A histidine on the face of a helix is the signature residue of this site. The target is an HPt domain-containing protein from unclassified Elusimicrobiota, possibly one domain of a longer chain, and such domains typically use a histidine to relay a phosphoryl group. All structures here are computed, and every verdict on binding is a prediction untested by experiment.

Target sequence: MKRIIRVDGELADIIPAYLAHRREELAQLPALLAAGDFDALRVIGHKMRGSGGGYGLDLLTEIGERMENSAKTKDKSALAAQAAELKEFLDNVEVQFVPDK

Starting minibinder, 84 residues: SEESEDEEEEERNDQARELLLEAYRRVRRFLREAKSSGNPEAWARFKAEALERLREIYEDYEFYFDDDLRDIFRIIKALIEEFQ

Co-folded model of the target and the binder:
Amino acid sequence: MKRIIRVDGELADIIPAYLAHRREELAQLPALLAAGDFDALRVIGHKMRGSGGGYGLDLLTEIGERMENSAKTKDKSALAAQAAELKEFLDNVEVQFVPDK
Amino acid sequence: SEESEDEEEEERNDQARELLLEAYRRVRRFLREAKSSGNPEAWARFKAEALERLREIYEDYEFYFDDDLRDIFRIIKALIEEFQ
Repeated sequence: MKRIIRVDGELADIIPAYLAHRREELAQLPALLAAGDFDALRVIGHKMRGSGGGYGLDLLTEIGERMENSAKTKDKSALAAQAAELKEFLDNVEVQFVPDK
Repeated sequence: SEESEDEEEEERNDQARELLLEAYRRVRRFLREAKSSGNPEAWARFKAEALERLREIYEDYEFYFDDDLRDIFRIIKALIEEFQ
């Protein structure tokens, strides 16, 4: 199911590259989970948390916060669920750029 | 310690992101307004100021850039250079 996200049109040059990096990180998650590399998972979550709000992508901010916290507690089950949630979002997101102001 | 140093680097990265997005929005706003006005002297002055601001951010924060910030930096520079 498509997930339509309305983003400030001024960000049109930035958002495609930003999402491409998130998709690259998503592709790494299975290996990081299998290796138990919780520090790398924490870093990915932190970057997503810190950057999502600046682009109006609140769901990424929320997923990032949960991933960062779950990585700190080494909760593989929670991290696997959050990776699935991220995949669902990134696979289905359709960005609509709206006029600023 | 590992957590304390990571938190400082992450905080500096966050600061750099905020500065780059501000620079980006300012360039985009100027390009939008310049399209309607067409004042060549304002364009040259803005271009010089924008490039100087970008240089300052780079000098202060380049150590803390990740791939996201490098992309934003390059995008801003390209917008300024295409503005001719």

The binder approaches with its first and third helices. Helix 1 runs from the target's Arg42 and His46, past Ser51, to the stretch from Asp8 to Ile14. Helix 3 meets the target's Ile14, His21 and Arg22. Every mutation is made in the binder, and each variant is built on and compared with the template, the best design so far.

Glu10 to Leu, in helix 1, outperforms the starting design in silico. The glutamate forms a salt bridge with the target's Arg42 and rests on His46, but also sits near the like-charged Glu68. Leucine gives up the bridge and lies against the target's His46 and Lys47, while the binder's Asp14 gains a hydrogen bond to His46 and its Asp66 a salt bridge to Lys47. Replacing a partly repelled charge with a nonpolar surface probably lets this region settle. Leu10 joins the template.

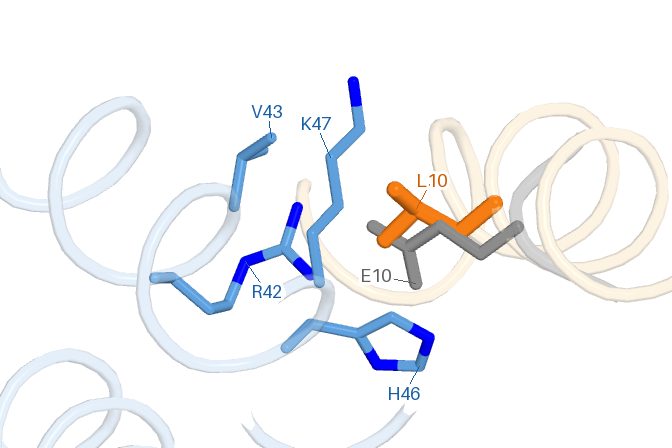
Glu10 to Leu beside the target's Arg42, Val43, His46 and Lys47, with the old side chain gray, the new one orange and target residues blue. Here and below, any dashes link polar atoms that lie close in one sampled model; the text goes by what most predictions agree on, which may be fewer bonds.

Tyr24 to Phe, Asp71 to Asn and Ile75 to Thr together underperform the template in silico. In helix 1, Phe24 stays against the target's Glu10, Leu11 and Ile14, but loses Asp13 and has no hydroxyl to bond with the Glu10 backbone. In helix 3, Asn71 lets go of a hydrogen bond to the target's His21, and Thr75 keeps Ile14 but not Asp13. The cost cannot be assigned to any one mutation.

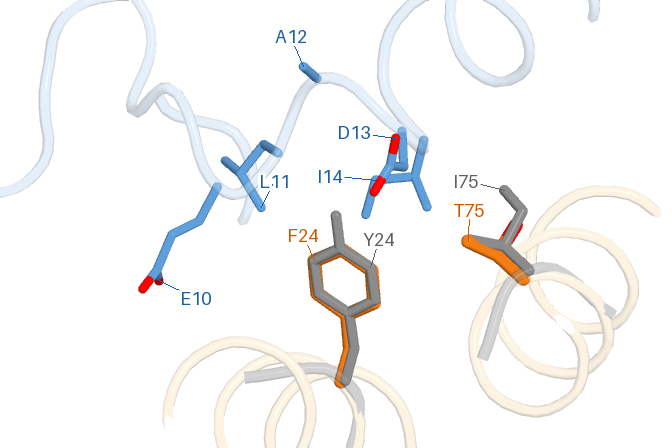
Tyr24 to Phe and Ile75 to Thr, with the target's Glu10 through Ile14.

Asp67 to Pro leaves the in silico standing about level. Both residues lean on the target's His21 from the start of helix 3, where proline is often easy to accommodate. The contact apparently does not need a charge, and the template keeps aspartate.

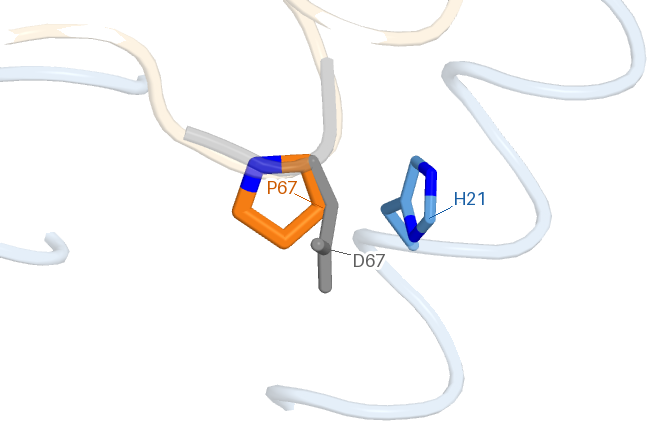
Asp67 to Pro next to the target's His21.

Combining Asp6 to Glu, Arg28 to Phe and Asp67 to Thr also gives a draw in silico. Glu6, early in helix 1, inherits both the attraction to the target's Arg42 and the unfavorable closeness of Asp39. Phe28 still touches the target's Glu10 but cannot pair with Asp13, and Thr67 stays on His21. The binder's Glu7 gains a bridge to Arg42, and its Arg29 replaces Arg32 as a partner of the target's Glu10, so gains and losses may cancel. Nothing is carried forward.

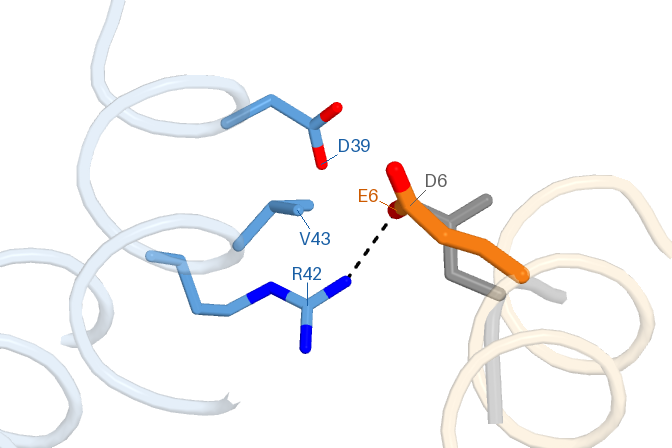
Asp6 to Glu among the target's Asp39, Arg42 and Val43.

The variant with Asp6 to Gln, Asn13 to Ile and Ile75 to Thr outperforms the template in silico. Gln6 trades the salt bridge with the target's Arg42 for a hydrogen bond, plausibly a good exchange because an amide is not repelled by Asp39. Ile13 has no lasting target contact, where asparagine grazed Lys47, and Thr75 retains the target's Ile14. Elsewhere, the binder's Glu7 pairs with Arg42 and its Arg17 settles against Gly50, bonding to that backbone. The credit cannot be divided, and all three mutations enter the template.

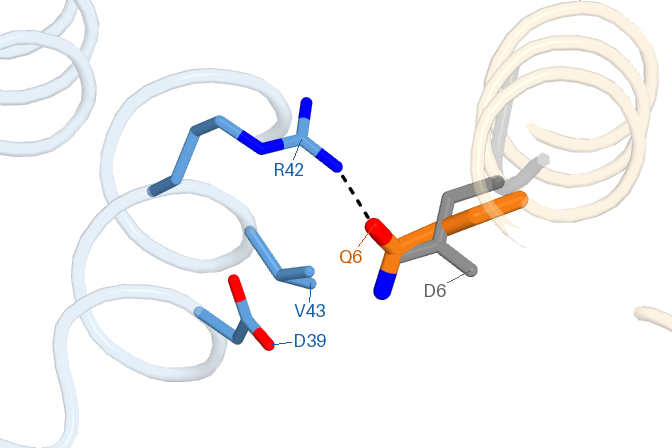
Asp6 to Gln with the target's Asp39, Arg42 and Val43.

On its own, Tyr24 to Phe underperforms in silico. The ring still covers the target's Glu10, Leu11, Asp13 and Ile14, but the hydrogen bond to the Glu10 backbone disappears. The binder's Leu21 also leaves the target's Gly54, and its Arg32 no longer lies against Asp100. Since the hydroxyl is the only chemical difference, it probably helps hold the ring in register.

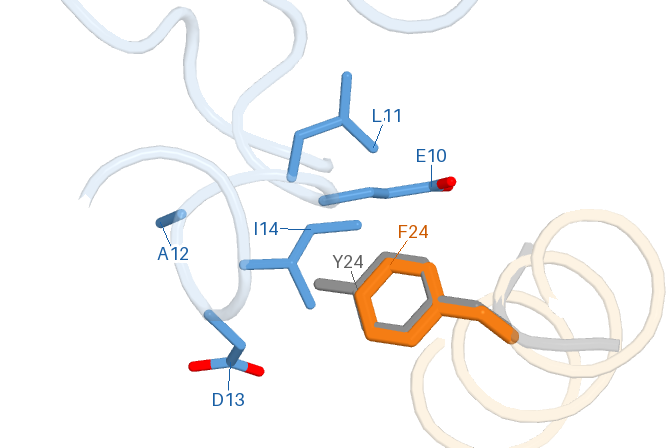
Tyr24 to Phe against the target's Glu10, Leu11, Asp13 and Ile14.

With Tyr24 to Phe, Asp67 to Pro and Phe73 to Val, the design underperforms by a wide margin in silico. Phe24 again lacks the backbone bond, Pro67 remains on the target's His21, and the binder's Arg25 loses its bridge to Asp8. Neither residue at position 73 holds a target contact. Shrinking it might loosen the binder's own core, though the contacts do not explain the size of the drop.

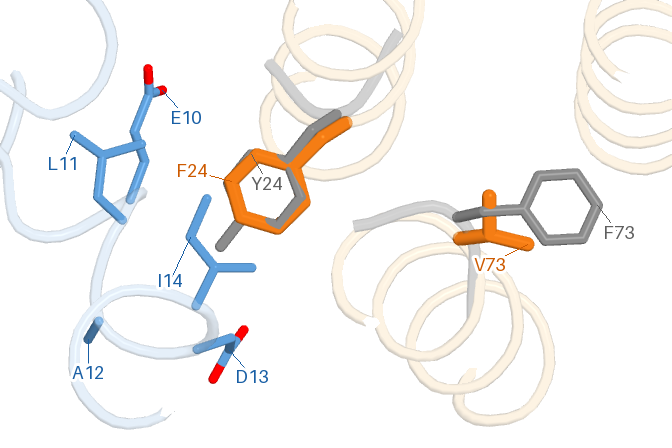
Tyr24 to Phe and Phe73 to Val, shown with the target's Glu10 through Ile14.

Arg17 to His, Leu21 to Gln and Arg32 to Tyr, all in helix 1, heavily underperform as a set in silico. His17 only brushes the target's Ser51, where arginine lay along Gly50 and Ser51 and bonded to the backbone. Gln21 swaps a nonpolar contact with the target's Gly54 for a bond to the Ser51 backbone. Tyr32 grazes Lys101 and forfeits salt bridges to the target's Glu10 and Asp100. The new hydrogen bond seems a poor return for these combined losses.

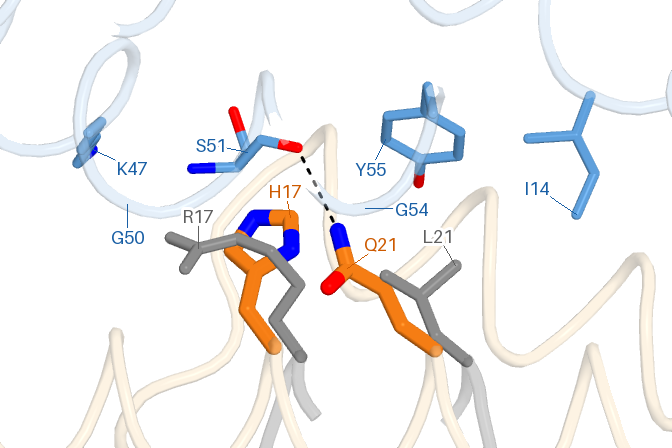
Leu21 to Gln and Arg17 to His near the target's Gly50, Ser51, Gly54 and Tyr55.

A large in silico deficit follows Asp14 to His, which underperforms as a single mutation in helix 1. Like aspartate, histidine hydrogen bonds to the target's His46, and it adds ring contacts with His46 and Gly50. The binder's Arg17, however, no longer rests on Gly50. A hydrogen bond alone is evidently not enough, and the small size or negative charge of aspartate may be what suits this spot.

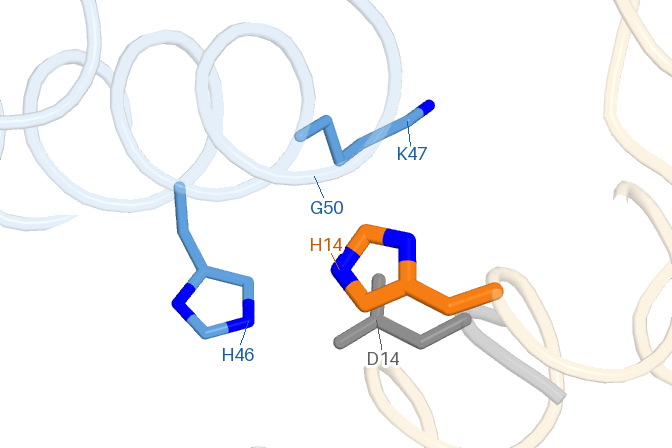
Asp14 to His by the target's His46, Lys47 and Gly50.

Arg25 to Lys matches the template in silico, more or less. Arginine reaches from helix 1 to pair with the target's Asp8 and bond to the Gly54 backbone, whereas lysine simply lies against the target's Glu10. Those polar links appear dispensable, at least while a long basic side chain remains. The template retains arginine.

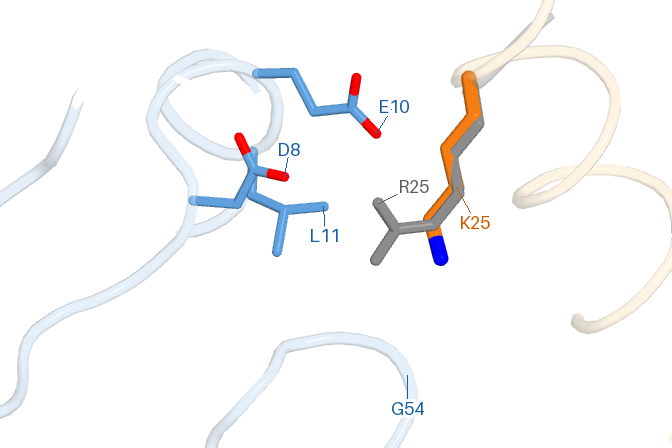
Arg25 to Lys with the target's Asp8, Glu10, Leu11 and Gly54.

Asp14 to Ala, Tyr24 to Lys and Arg25 to Pro yield a variant that badly underperforms in silico. Ala14 loses the target's His46. Lys24 keeps the bond to the target's Glu10 backbone and adds salt bridges to Glu10 and Asp13, but gives up Leu11. Pro25 drops the links to Asp8 and Gly54 and may bend helix 1, and the binder's Arg17 comes off Gly50. Whichever mutation costs most, the added charge pairs do not make up for it.

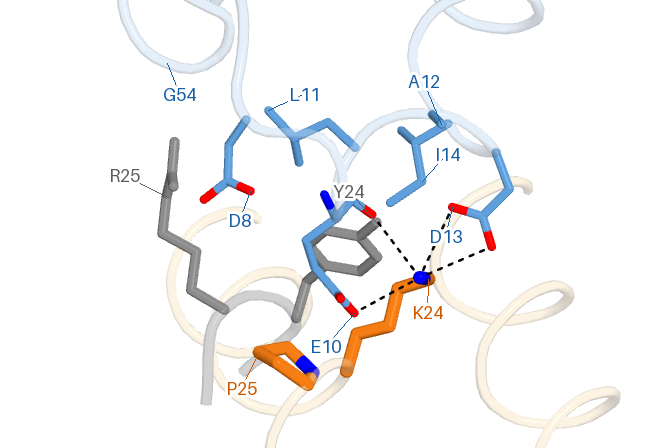
Tyr24 to Lys and Arg25 to Pro, with the target's Asp8, Glu10 through Ile14, and Gly54.

Leu10 to Ile, Asp71 to Glu and Leu79 to Ile jointly underperform in silico, and by a long way. Ile10 touches the target's Val43 and His46 instead of His46 and Lys47, and the binder's Asp14 loses its bond to His46. Glu71 rests on the target's Ala17 and no longer bonds to His21, while position 79 in helix 3 only skims Asp13 either way. These conservative swaps suggest that branching or length matters, without showing at which position.

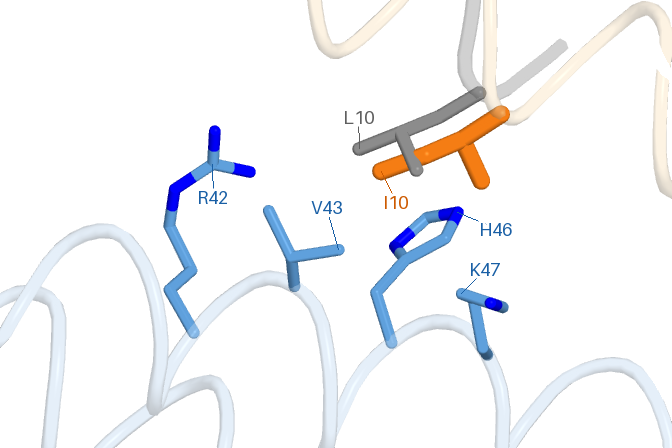
Leu10 to Ile among the target's Arg42, Val43, His46 and Lys47.

Tyr24 to Val underperforms the template in silico. Valine makes only glancing contact with the target's Glu10 and Leu11, leaving Asp13, Ile14 and the backbone hydrogen bond behind. It is probably too short to span the gap that tyrosine fills.

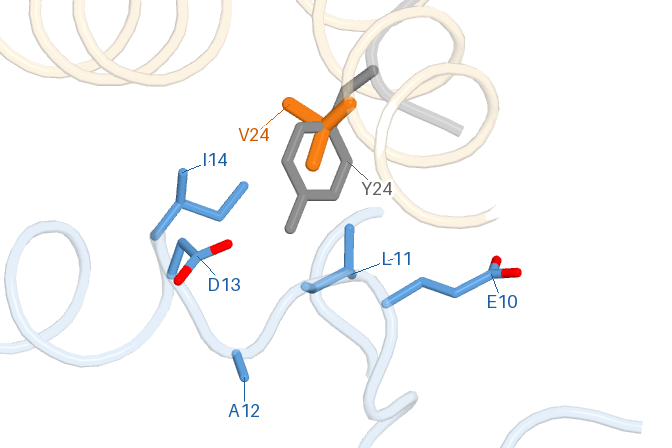
Tyr24 to Val facing the target's Glu10 through Ile14.

When Arg32 changes to Leu, the variant underperforms in silico. Arginine pairs with the target's Glu10 and Asp100, while leucine scarcely reaches Asp100, and the binder's Arg25 loses its bridge to Asp8 as well. This acidic patch seems to favor a long, positively charged partner at the far end of helix 1.

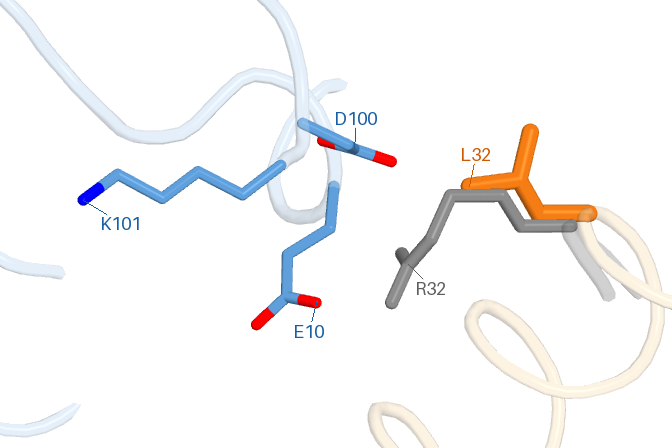
Arg32 to Leu near the target's Glu10, Asp100 and Lys101.

The combination of Leu10 to Asn, Leu21 to Ile and Asp68 to Glu underperforms severely in silico. No reliable placement of the binder emerges, so new contacts cannot be described. In the template, Leu10 covers the target's His46 and Lys47, Leu21 meets Gly54, and Asp68 in helix 3 lies against Tyr18 and pairs with Arg22. Disturbing these separate footholds at once may be too much.

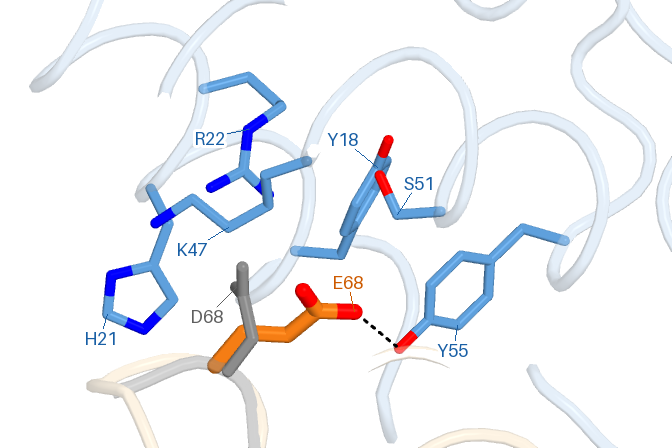
Asp68 to Glu with the target's Tyr18, His21, Arg22 and Tyr55.

Taken together, Gln6 to Phe, Arg17 to Ala and Asp67 to Arg underperform in silico. Phe6 spreads over the target's Asp39, Arg42 and Val43 but loses the hydrogen bond to Arg42. Arg67 stays on His21 and turns a repulsion from the target's Glu24 into a salt bridge. Ala17 abandons the target's Gly50 and Ser51, a plausible source of the decline, although no variant tests it alone.

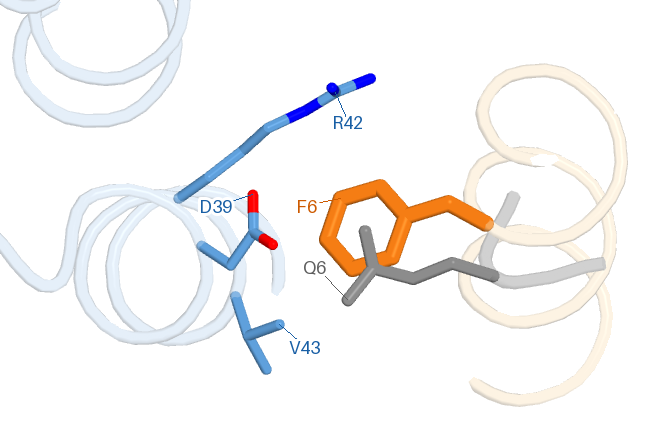
Gln6 to Phe beside the target's Asp39, Arg42 and Val43.

Asp14 to Arg sharply underperforms in silico. The bond to the target's His46 vanishes, and arginine finds no stable partner. The binder's Glu7, Arg17 and Leu21 also lose contacts with the target's Arg42, Gly50 and Gly54, respectively. A long positive side chain near the target's Lys47 may push helix 1 out of place, in keeping with the preference for a small acid suggested by histidine.

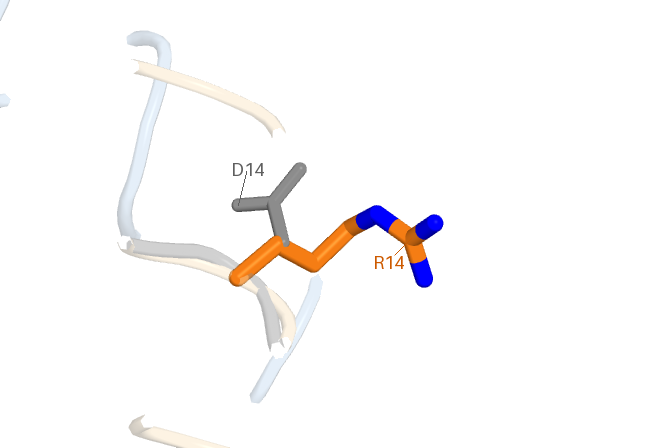
Asp14 to Arg with the old binder laid onto the new pose, and no target residue close enough to draw.

Leu10 to Phe underperforms its template in silico. The ring contacts the target's Arg42, Val43 and His46 but leaves Lys47, much as isoleucine did. Being nonpolar is apparently insufficient here, and leucine's shape may be what lets it lie against His46 and Lys47 together.

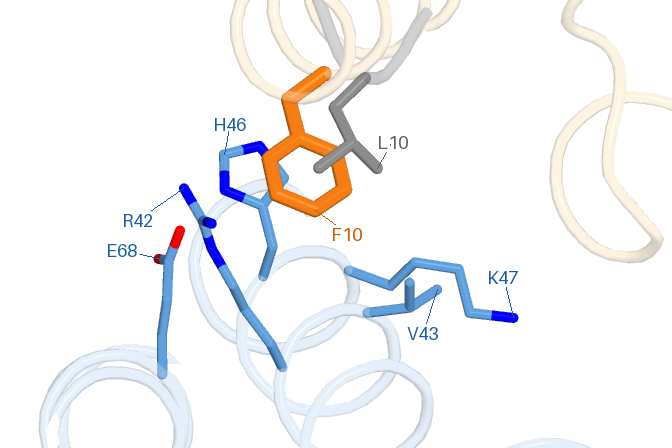
Leu10 to Phe with the target's Arg42, Val43, His46, Lys47 and Glu68.

Tyr24 to His, Asp68 to Val and Thr75 to Phe greatly underperform as a group in silico. The prediction settles on no trustworthy arrangement of the two chains. The mutations remove the tyrosine that bonds to the target's Glu10 backbone and the acid that pairs with Arg22, and they put a bulky ring where threonine met Ile14. Any of these could contribute.

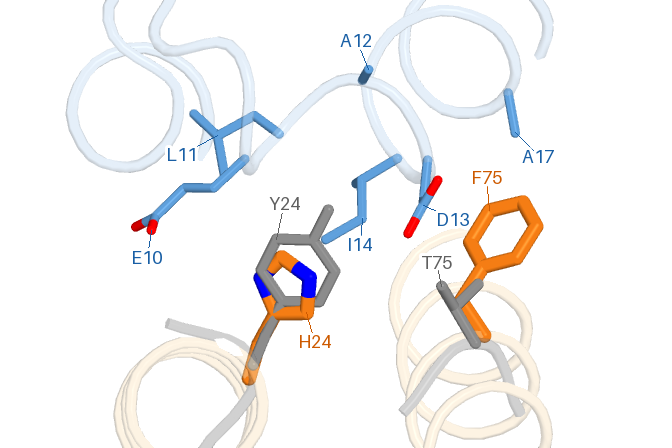
Tyr24 to His and Thr75 to Phe, with the target's Glu10 through Ile14 and Ala17.

The best design overall carries Asp6 to Gln, Glu10 to Leu, Asn13 to Ile and Ile75 to Thr. It far outperforms the starting design in silico, and its interface is predicted with confidence.

Final sequence: SEESEQEEELERIDQARELLLEAYRRVRRFLREAKSSGNPEAWARFKAEALERLREIYEDYEFYFDDDLRDIFRTIKALIEEFQ

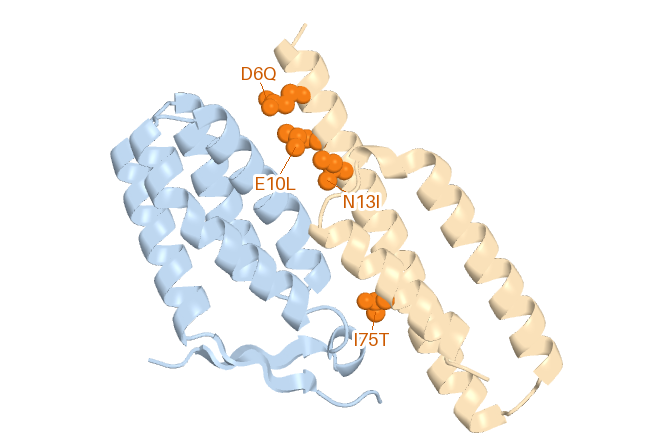
The final complex, with the target pale blue, the binder pale orange and side chains that differ from the start as orange spheres.

The predictions favor a binder whose first helix carries Leu10 against the target's His46 and Lys47, a small acidic Asp14 bonded to His46, Tyr24 with both ring and hydroxyl on the Glu10 to Ile14 stretch, and a basic Arg32 between the target's Glu10 and Asp100. Single mutations support each of these choices.

Evidence from combined mutations is weaker. It favors a neutral, polar Gln6 near the target's Asp39 and Arg42, a long Arg17 reaching the Gly50 backbone, and a nonpolar Leu21 over Gly54. On helix 3, it favors keeping the short acids Asp68 and Asp71 opposite the target's Arg22 and His21. Binder position 25 tolerates lysine, and position 67 tolerates proline.

In these models, the things to avoid are an acid or an aromatic ring at binder position 10, a bulky or positive residue at 14, loss of the hydroxyl or ring at 24, and loss of the charge at 32. New salt bridges elsewhere do not rescue the predicted binding of variants that give up these side chains.